Biochemist: What surface of the target does this nanobody cover?

Structural biologist: A largely helical face of a CSN8/PSMD8/EIF3K domain-containing protein from Dermanyssoidea mites, where a hydrophobic patch lies beside a row of glutamates. The structures and binding effects here all come from computation, with no experimental measurement behind them.

Biochemist: I'll number each chain sequentially, without an antibody scheme.

The target is: MMLPTETAEEIRAKYTEMQIELENLEIERGAADEVPADSVTSELYLQLMAIYLIQNDLPNAKFVWKRAPDNIRKSASLSGMHRVFLALWSRDFPATYTALNGTNWTPSVQPLIADLRSLTVLRARSLLSNSYADVSQEDFCLLMGVPMSTEGVAEACAELGWTLNGGRVIPAKPAPPTEQPLMSEAHLAKLAEFISFLEC

The starting nanobody is: QVQLQESGGGLVQAGGSLRLSCAASGSLSGFGRLGWYRQAPGKQRELVAVIIKELQIYADSVKGRFTISRDNAKNTVYLQMDSLRPEDTAVYYCNARERGGNRPDYWGQGTQVTVSS

Backbone model:
Amino acid sequence: MMLPTETAEEIRAKYTEMQIELENLEIERGAADEVPADSVTSELYLQLMAIYLIQNDLPNAKFVWKRAPDNIRKSASLSGMHRVFLALWSRDFPATYTALNGTNWTPSVQPLIADLRSLTVLRARSLLSNSYADVSQEDFCLLMGVPMSTEGVAEACAELGWTLNGGRVIPAKPAPPTEQPLMSEAHLAKLAEFISFLEC
Amino acid sequence: QVQLQESGGGLVQAGGSLRLSCAASGSLSGFGRLGWYRQAPGKQRELVAVIIKELQIYADSVKGRFTISRDNAKNTVYLQMDSLRPEDTAVYYCNARERGGNRPDYWGQGTQVTVSS
Repeated sequence: MMLPTETAEEIRAKYTEMQIELENLEIERGAADEVPADSVTSELYLQLMAIYLIQNDLPNAKFVWKRAPDNIRKSASLSGMHRVFLALWSRDFPATYTALNGTNWTPSVQPLIADLRSLTVLRARSLLSNSYADVSQEDFCLLMGVPMSTEGVAEACAELGWTLNGGRVIPAKPAPPTEQPLMSEAHLAKLAEFISFLEC
Repeated sequence: QVQLQESGGGLVQAGGSLRLSCAASGSLSGFGRLGWYRQAPGKQRELVAVIIKELQIYADSVKGRFTISRDNAKNTVYLQMDSLRPEDTAVYYCNARERGGNRPDYWGQGTQVTVSS
């Protein structure tokens, strides 16, 4: 099992500019007399939908799917992405892993699928560490997308710093929450300095 | 103002390969989208390939045969064209769009690619 090495914030940051540029490409193509139902359009919708899912923007992912031409919507790839959307919408971890694994993704989409899987694993890790004293080995595998094997579970727990004891997985204590005030003394000082500059 | 200049076109036999280059007069880092379009005589210009950071999108007719790439150090965009067919005969244009969504496109003058049977 390969645990994610990036944070959720690092993963999502990779796609902010790509999202904007894909949105612009969609607008540009829609300005023609009609929206073409070709492979360029199919790839555009597929990548944009995946990126909205990565960004946890489920409403926009739904809208992408709804506006895709009917023949593109029925394609194996976009149908597969829609199943991922439905699983994420219902917050069903096993269904999400099944949907991610259930389509032969093209090379252009495979990195996005890998990042979606990583985000799902990170969410499950956070859920387990924040909300559970322990879980069964079976539930751990279902939530984390780990194959049911004692060796695999032990390896994952060692990598996480979690304890495996008698078929129970005991998560390590979560880090304390970070407190960030809405405005710090440094921010207030900068605002005061800026206001003084304007009044000159 | 950025200028784009295509090169690498020419005459090639079917099944052959060509590599098109698009040299930019300035940094590629200011562009959010880089691409190649083509126009055959009497036909509308069509998208061939675009690159958005690490994402690549290809027309169905060239998928698996053409590869778009960029070299930011050389301010150059490439189109590697393999397994060329007579249907690929066209003038190929480089295109770039600035970041930020509503900037105008920049276009090169075009380079002729002719594929003989």

We begin with Glu54Ile in CDR2, where the glutamate rests against the target's Met18.

Structural biologist: Predicted affinity increases, so this becomes the working design. Ile54 keeps that contact, while neighbouring Leu55 trades the target's Gln47 for Leu112. A nonpolar side chain probably suits methionine better than a charged one.

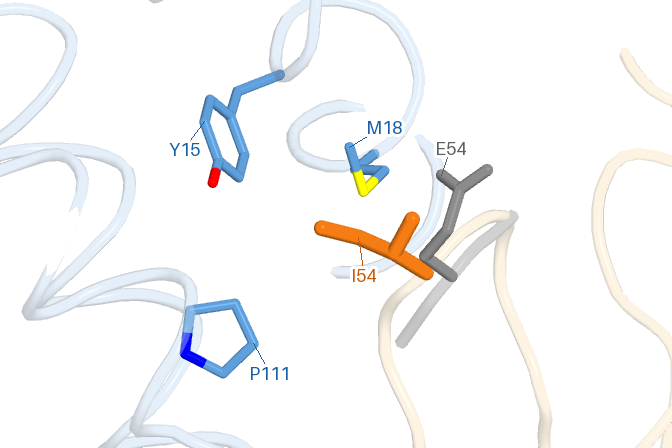
Glu54Ile near Tyr15, Met18 and Pro111, with the old side chain gray, the new one orange and the target's residues blue. These views use one predicted model apiece and draw its polar contacts as dashes; the text follows the consensus of the predictions, so the two can differ.

Biochemist: And Gly32Tyr in CDR1? The glycine only grazes the target's Glu17 and Glu21.

Structural biologist: That design is predicted to bind more weakly. Tyr32 hydrogen-bonds to Glu17, but the binder's Lys53 loses that glutamate and its Ile57 leaves Val40. The ring may nudge the binder out of position.

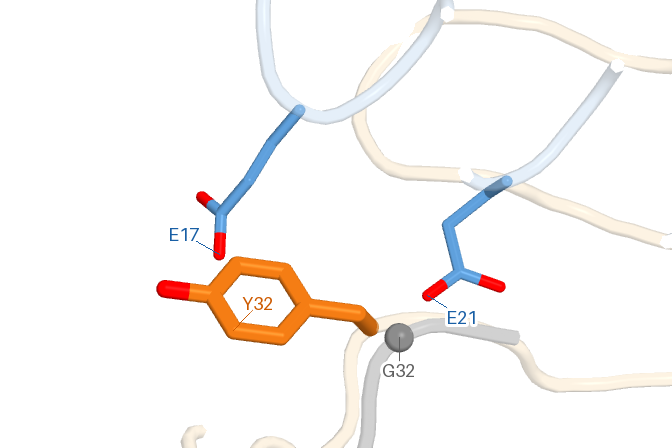
Gly32Tyr with the target's Glu17 and Glu21.

Biochemist: What about Ile52Thr? This CDR2 isoleucine nestles against the target's Met18, Glu21 and Leu22.

Structural biologist: It is predicted to be severely damaging. No reliable bound arrangement emerges, so I can't describe new contacts. Threonine is smaller and more polar, and presumably cannot replace that hydrophobic packing.

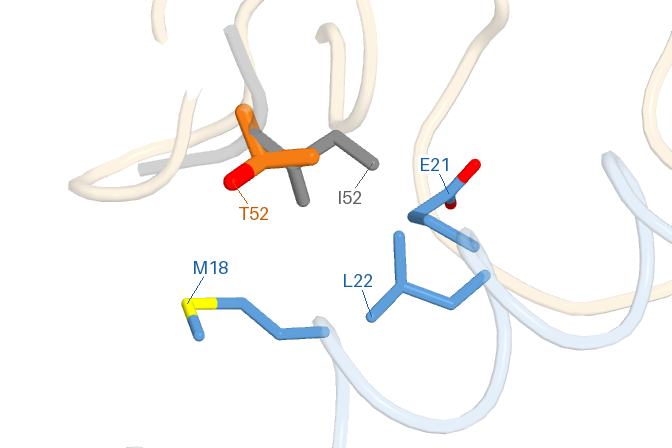
Ile52Thr with the target's Met18, Glu21 and Leu22.

Biochemist: In CDR3, Arg103 forms salt bridges with the target's Glu21 and Glu28 and touches Asn24. How does Arg103Tyr fare?

Structural biologist: It is predicted to be tolerated, with no real gain, so Arg103 stays. The tyrosine finds no lasting partner. Those salt bridges apparently add little, perhaps because water competes for the charges.

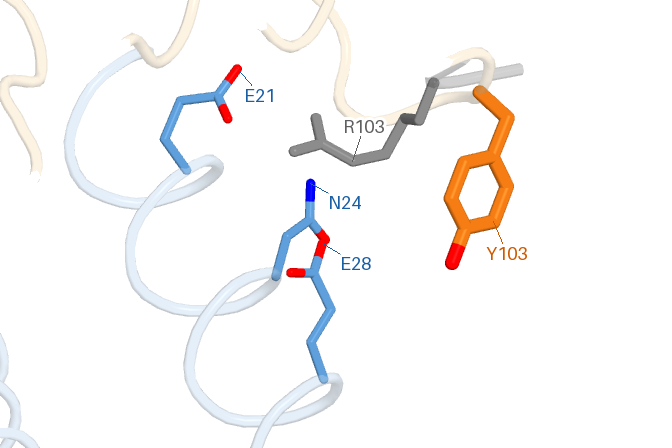
Arg103Tyr with the target's Glu21, Asn24 and Glu28.

Biochemist: Then Leu55Ile, where the leucine lies against the target's Met18, Leu22 and Leu112.

Structural biologist: Predicted affinity is about the same, and leucine remains. Ile55 touches Met18 and Gln47. The binder's Gln56 loses its backbone hydrogen bond to Gln47, while its Gly100 gains one to Asn24, so small gains and losses may cancel.

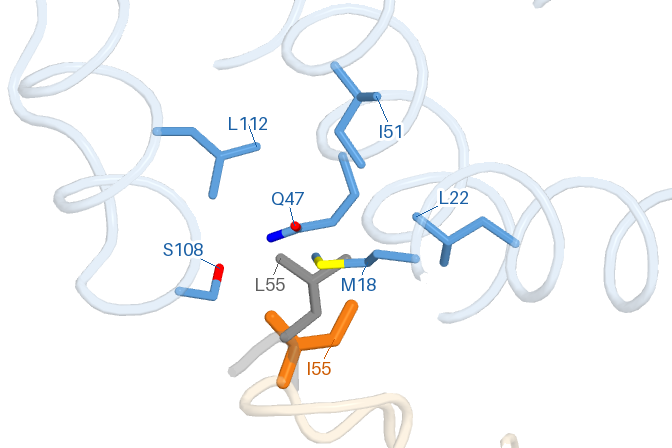
Leu55Ile among the target's Met18, Leu22, Gln47 and Leu112.

Biochemist: Val50 in CDR2 only brushes the target's Leu25. What does Val50Asp do?

Structural biologist: The result is expected to be a much weaker binder. Asp50 hardly reaches Leu25 either, but the binder's Leu55 loses Leu22, and its Ile57 loses Leu44 and Gln47. A carboxylate beside a hydrophobic patch is probably costly to shield from water.

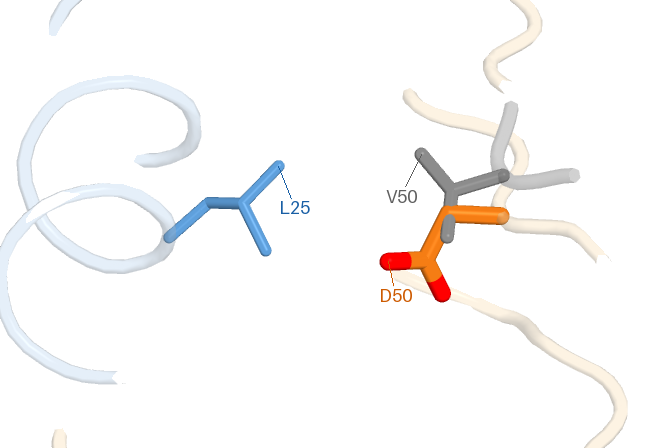
Val50Asp with the target's Leu25.

Biochemist: And Tyr58Glu? That CDR2 tyrosine skims the target's Ser39, Val40 and Glu43.

Structural biologist: Predicted affinity decreases. Glu58 remains peripheral, and the framework's Lys63 loses its salt bridge to Glu43. Extra negative charge may be unwelcome near this acidic surface.

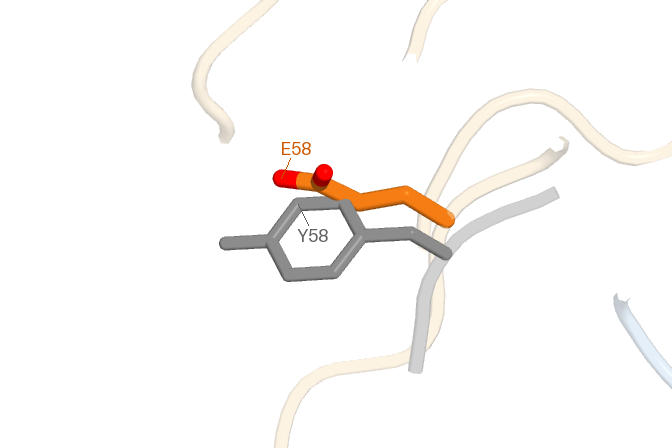
Tyr58Glu, with no target residue close enough to be drawn.

Biochemist: Consider Arg97Lys + Gly101Tyr in CDR3. Arg97 pairs with the target's Glu28, and Gly101 has no consistent contact.

Structural biologist: The pair is predicted to be advantageous, and both join the working design. Lys97 now touches Asn24, while Tyr101 lies on Ile20 and hydrogen-bonds to Glu23. The backbone of the binder's Gly100 also bonds to Glu21 and Asn24. Broader coverage of this helix is a plausible reason, though neither edit can be credited alone.

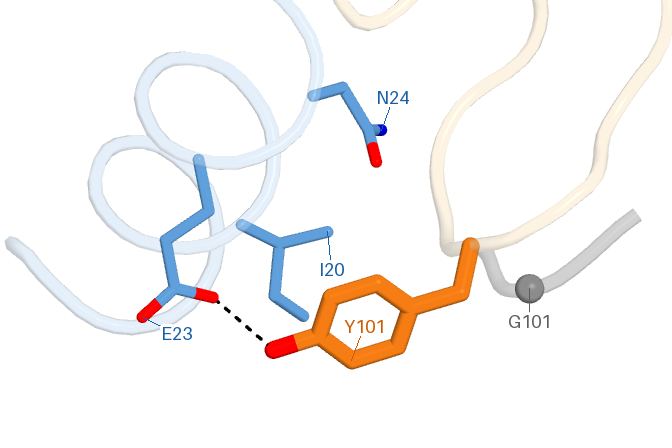
Gly101Tyr with the target's Ile20, Glu23 and Asn24, the old binder laid onto the new pose.

Biochemist: What of Ile52Asn + Ala59Phe? Ile52 still meets the target's Met18, Glu21 and Leu22, while Ala59 in CDR2 scarcely reaches Ser39 and Val40.

Structural biologist: This design is predicted to bind far more weakly, so both are dropped. Phe59 reaches Asp38 and Val40, but Asn52 keeps only Met18, and the binder's Leu55 loses Leu22. Given the threonine result, I suspect polarity at position 52, although the phenylalanine may contribute.

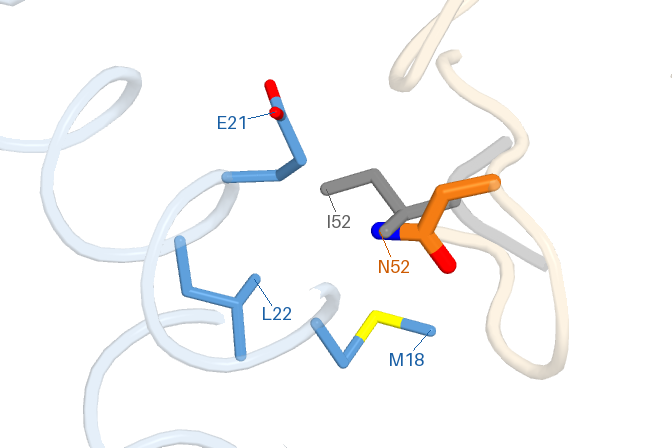
Ile52Asn with the target's Met18, Glu21 and Leu22.

Biochemist: How about Gly32Ala? The glycine now just skirts the target's Glu21.

Structural biologist: It is predicted to be damaging. Ala32 presses on Glu21, while the binder's Ile52, Leu55 and Ile57 lose Leu22, Gln47 and Val40 respectively. Either space is tight or the loop needs a backbone shape that glycine adopts more easily.

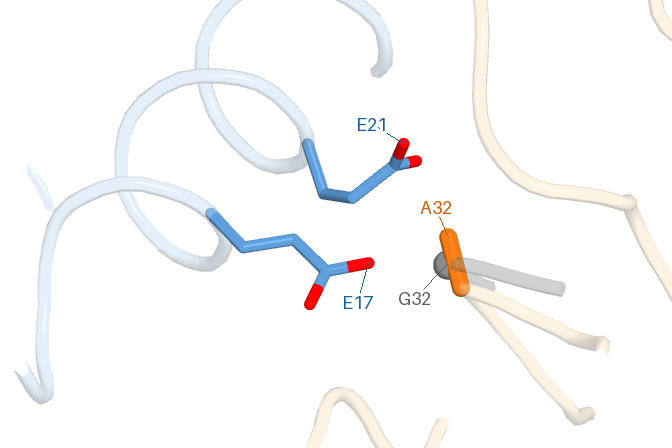
Gly32Ala with the target's Glu17 and Glu21.

Biochemist: Next door, Arg33 forms a salt bridge with the target's Glu28. What happens with Arg33Glu?

Structural biologist: Predicted affinity decreases sharply. Glu33 faces the like charges of Glu21 and Glu28, so attraction probably becomes repulsion. The binder's Arg103 picks up salt bridges to both, without making up the loss.

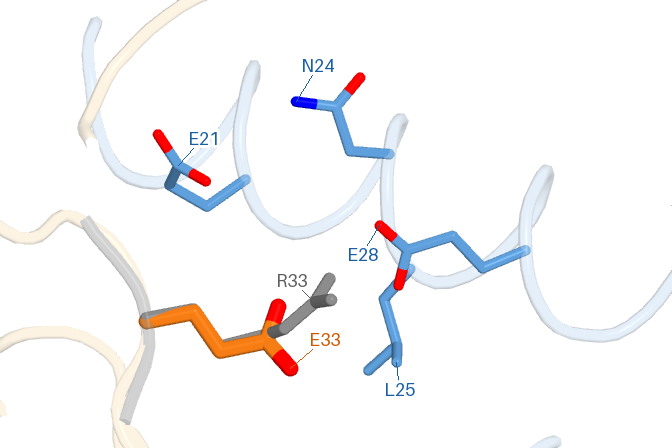
Arg33Glu with the target's Glu21, Asn24, Leu25 and Glu28.

Biochemist: And Gly32Lys, at the glycine that sits lightly by the target's Glu21?

Structural biologist: We expect a weaker binder. Lys32 does form a salt bridge with Glu21, but the binder's Gly100 loses its hydrogen bond there and its Ile57 leaves Val40. As with tyrosine and alanine, adding a side chain seems to disturb the fit.

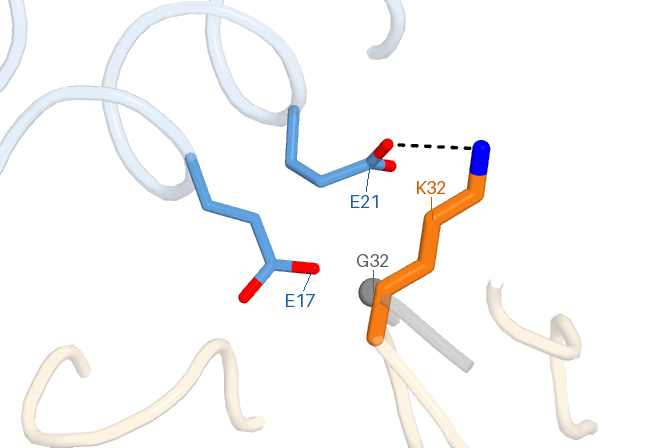
Gly32Lys with the target's Glu17 and Glu21.

Biochemist: Now Lys53Gly in CDR2. The lysine has a salt bridge to the target's Glu17 and leans on Met18.

Structural biologist: This version is predicted to bind more tightly and becomes the working design. Gly53 has only a glancing contact with Met18, and nothing is gained elsewhere, so the contacts don't explain it. Glycine might ease the loop's turn, but that is conjecture.

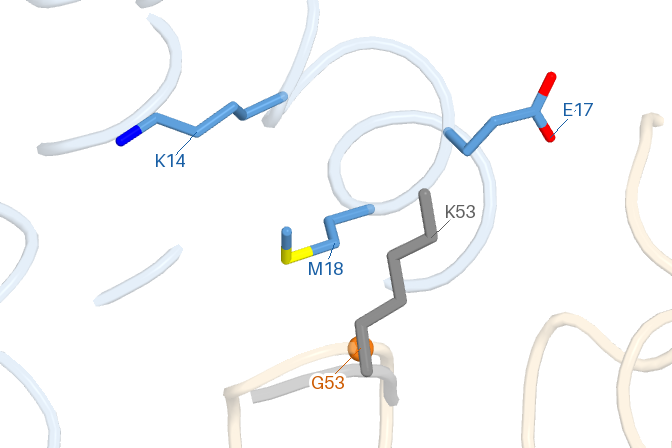
Lys53Gly with the target's Lys14, Glu17 and Met18.

Biochemist: What about Arg99Lys in CDR3, where the arginine lies along the target's Glu17?

Structural biologist: Predicted affinity hardly moves, and the arginine is retained. Lys99 makes the same contact, and the backbone of the binder's Gly100 adds a hydrogen bond to Glu17. The swap preserves charge and probably changes little that matters.

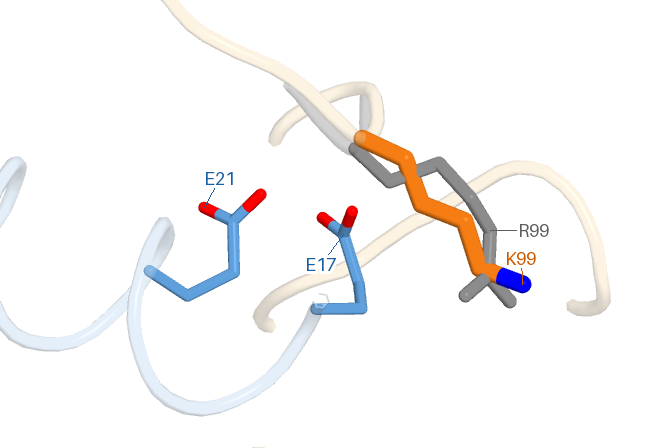
Arg99Lys with the target's Glu17 and Glu21.

Biochemist: Ile57 in CDR2 fits against the target's Val40, Glu43, Leu44 and Gln47. How does Ile57Tyr do?

Structural biologist: It is predicted to be highly damaging. Tyr57 keeps those partners, reaches Leu22 and Leu25, and hydrogen-bonds to Gln47. However, the binder's Leu55 loses Leu112, and its Gln56 loses the backbone bond to Gln47. The ring is probably too bulky to let the loop settle.

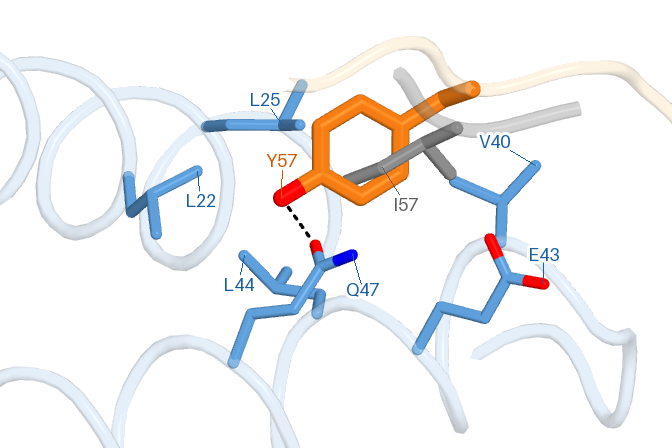
Ile57Tyr among the target's Leu22, Leu25, Val40, Glu43, Leu44 and Gln47.

Biochemist: And Gln56Leu + Arg99Pro? Gln56 bonds through its backbone to the target's Gln47, and Arg99 touches Glu17.

Structural biologist: Together they are predicted to be tolerated, with no benefit, so neither is adopted. Leu56 preserves the backbone bond, and Pro99 still touches Glu17. Neither contact seems to need the original side chain.

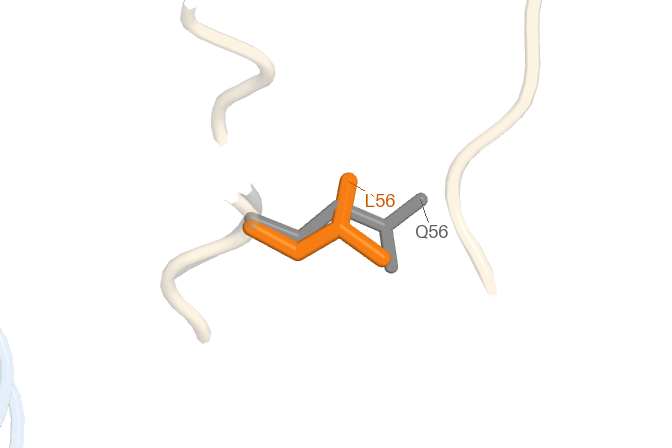
Gln56Leu, with no target residue near enough to be drawn.

Biochemist: Take Gly32Arg + Leu55Ile. Gly32 is at the fringe of the target's Glu21, and Leu55 contacts Met18, Leu22, Gln47 and Leu112.

Structural biologist: This is expected to be a far weaker binder. Arg32 pairs with Glu21, but Ile55 retains only Met18 and Gln47, and the binder's Ile57 loses Leu44 and Gln47. Leu55Ile alone was neutral in an earlier design, which points toward the arginine, though the edits may compound each other.

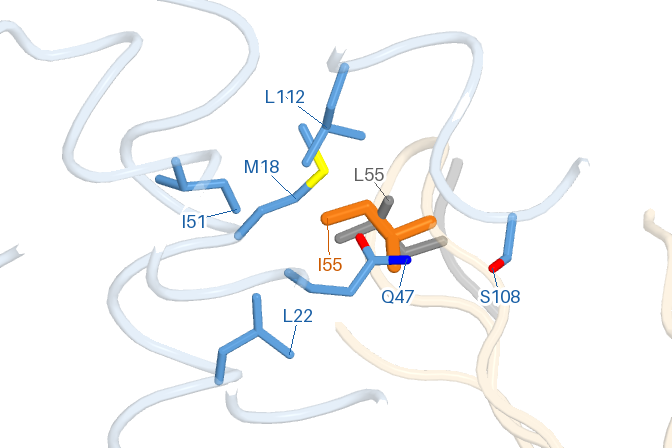
Leu55Ile amid the target's Met18, Leu22, Gln47 and Leu112.

Biochemist: Which design comes out best overall?

Structural biologist: The one carrying Lys53Gly + Glu54Ile + Arg97Lys + Gly101Tyr. It is predicted to bind far more tightly than the starting nanobody, and its interface is modelled with confidence.

Its sequence is: QVQLQESGGGLVQAGGSLRLSCAASGSLSGFGRLGWYRQAPGKQRELVAVIIGILQIYADSVKGRFTISRDNAKNTVYLQMDSLRPEDTAVYYCNAKERGYNRPDYWGQGTQVTVSS

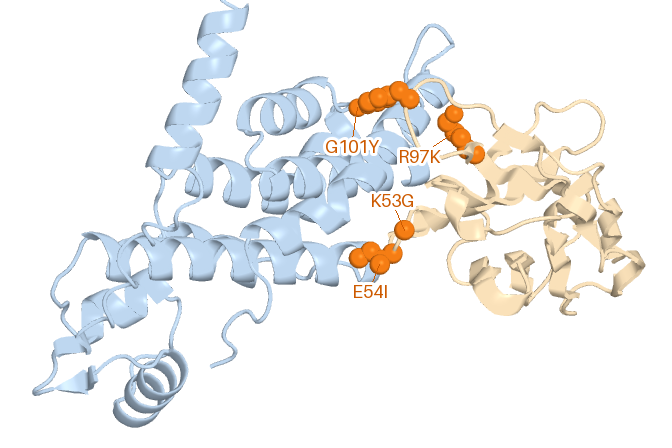
The whole final complex, with the target pale blue, the binder pale orange and the side chains that differ from the start as orange spheres.

Biochemist: So what does this target want from a binder?

Structural biologist: The predictions favor an aliphatic CDR2 surface, with Ile52, Ile54, Leu55 and Ile57 covering the target's patch around Met18, Leu22, Val40, Leu44 and Leu112. Backbone hydrogen bonds from the binder's positions 56, 60 and 100 reach Gln47, Ser39, Glu21 and Asn24. Arg33 supplies a positive charge opposite Glu28, and Lys97 with Tyr101, favored as a pair, covers the stretch from Ile20 to Asn24. Glycine is preferred at binder positions 32 and 53, while 56, 99 and 103 look more permissive.

The predictions argue against polar residues at 52, a bulky ring at 57, acidic residues at 33, 50 or 58, and every side chain tried at 32. Even on this acidic face, they favor an undisturbed hydrophobic fit over an extra salt bridge.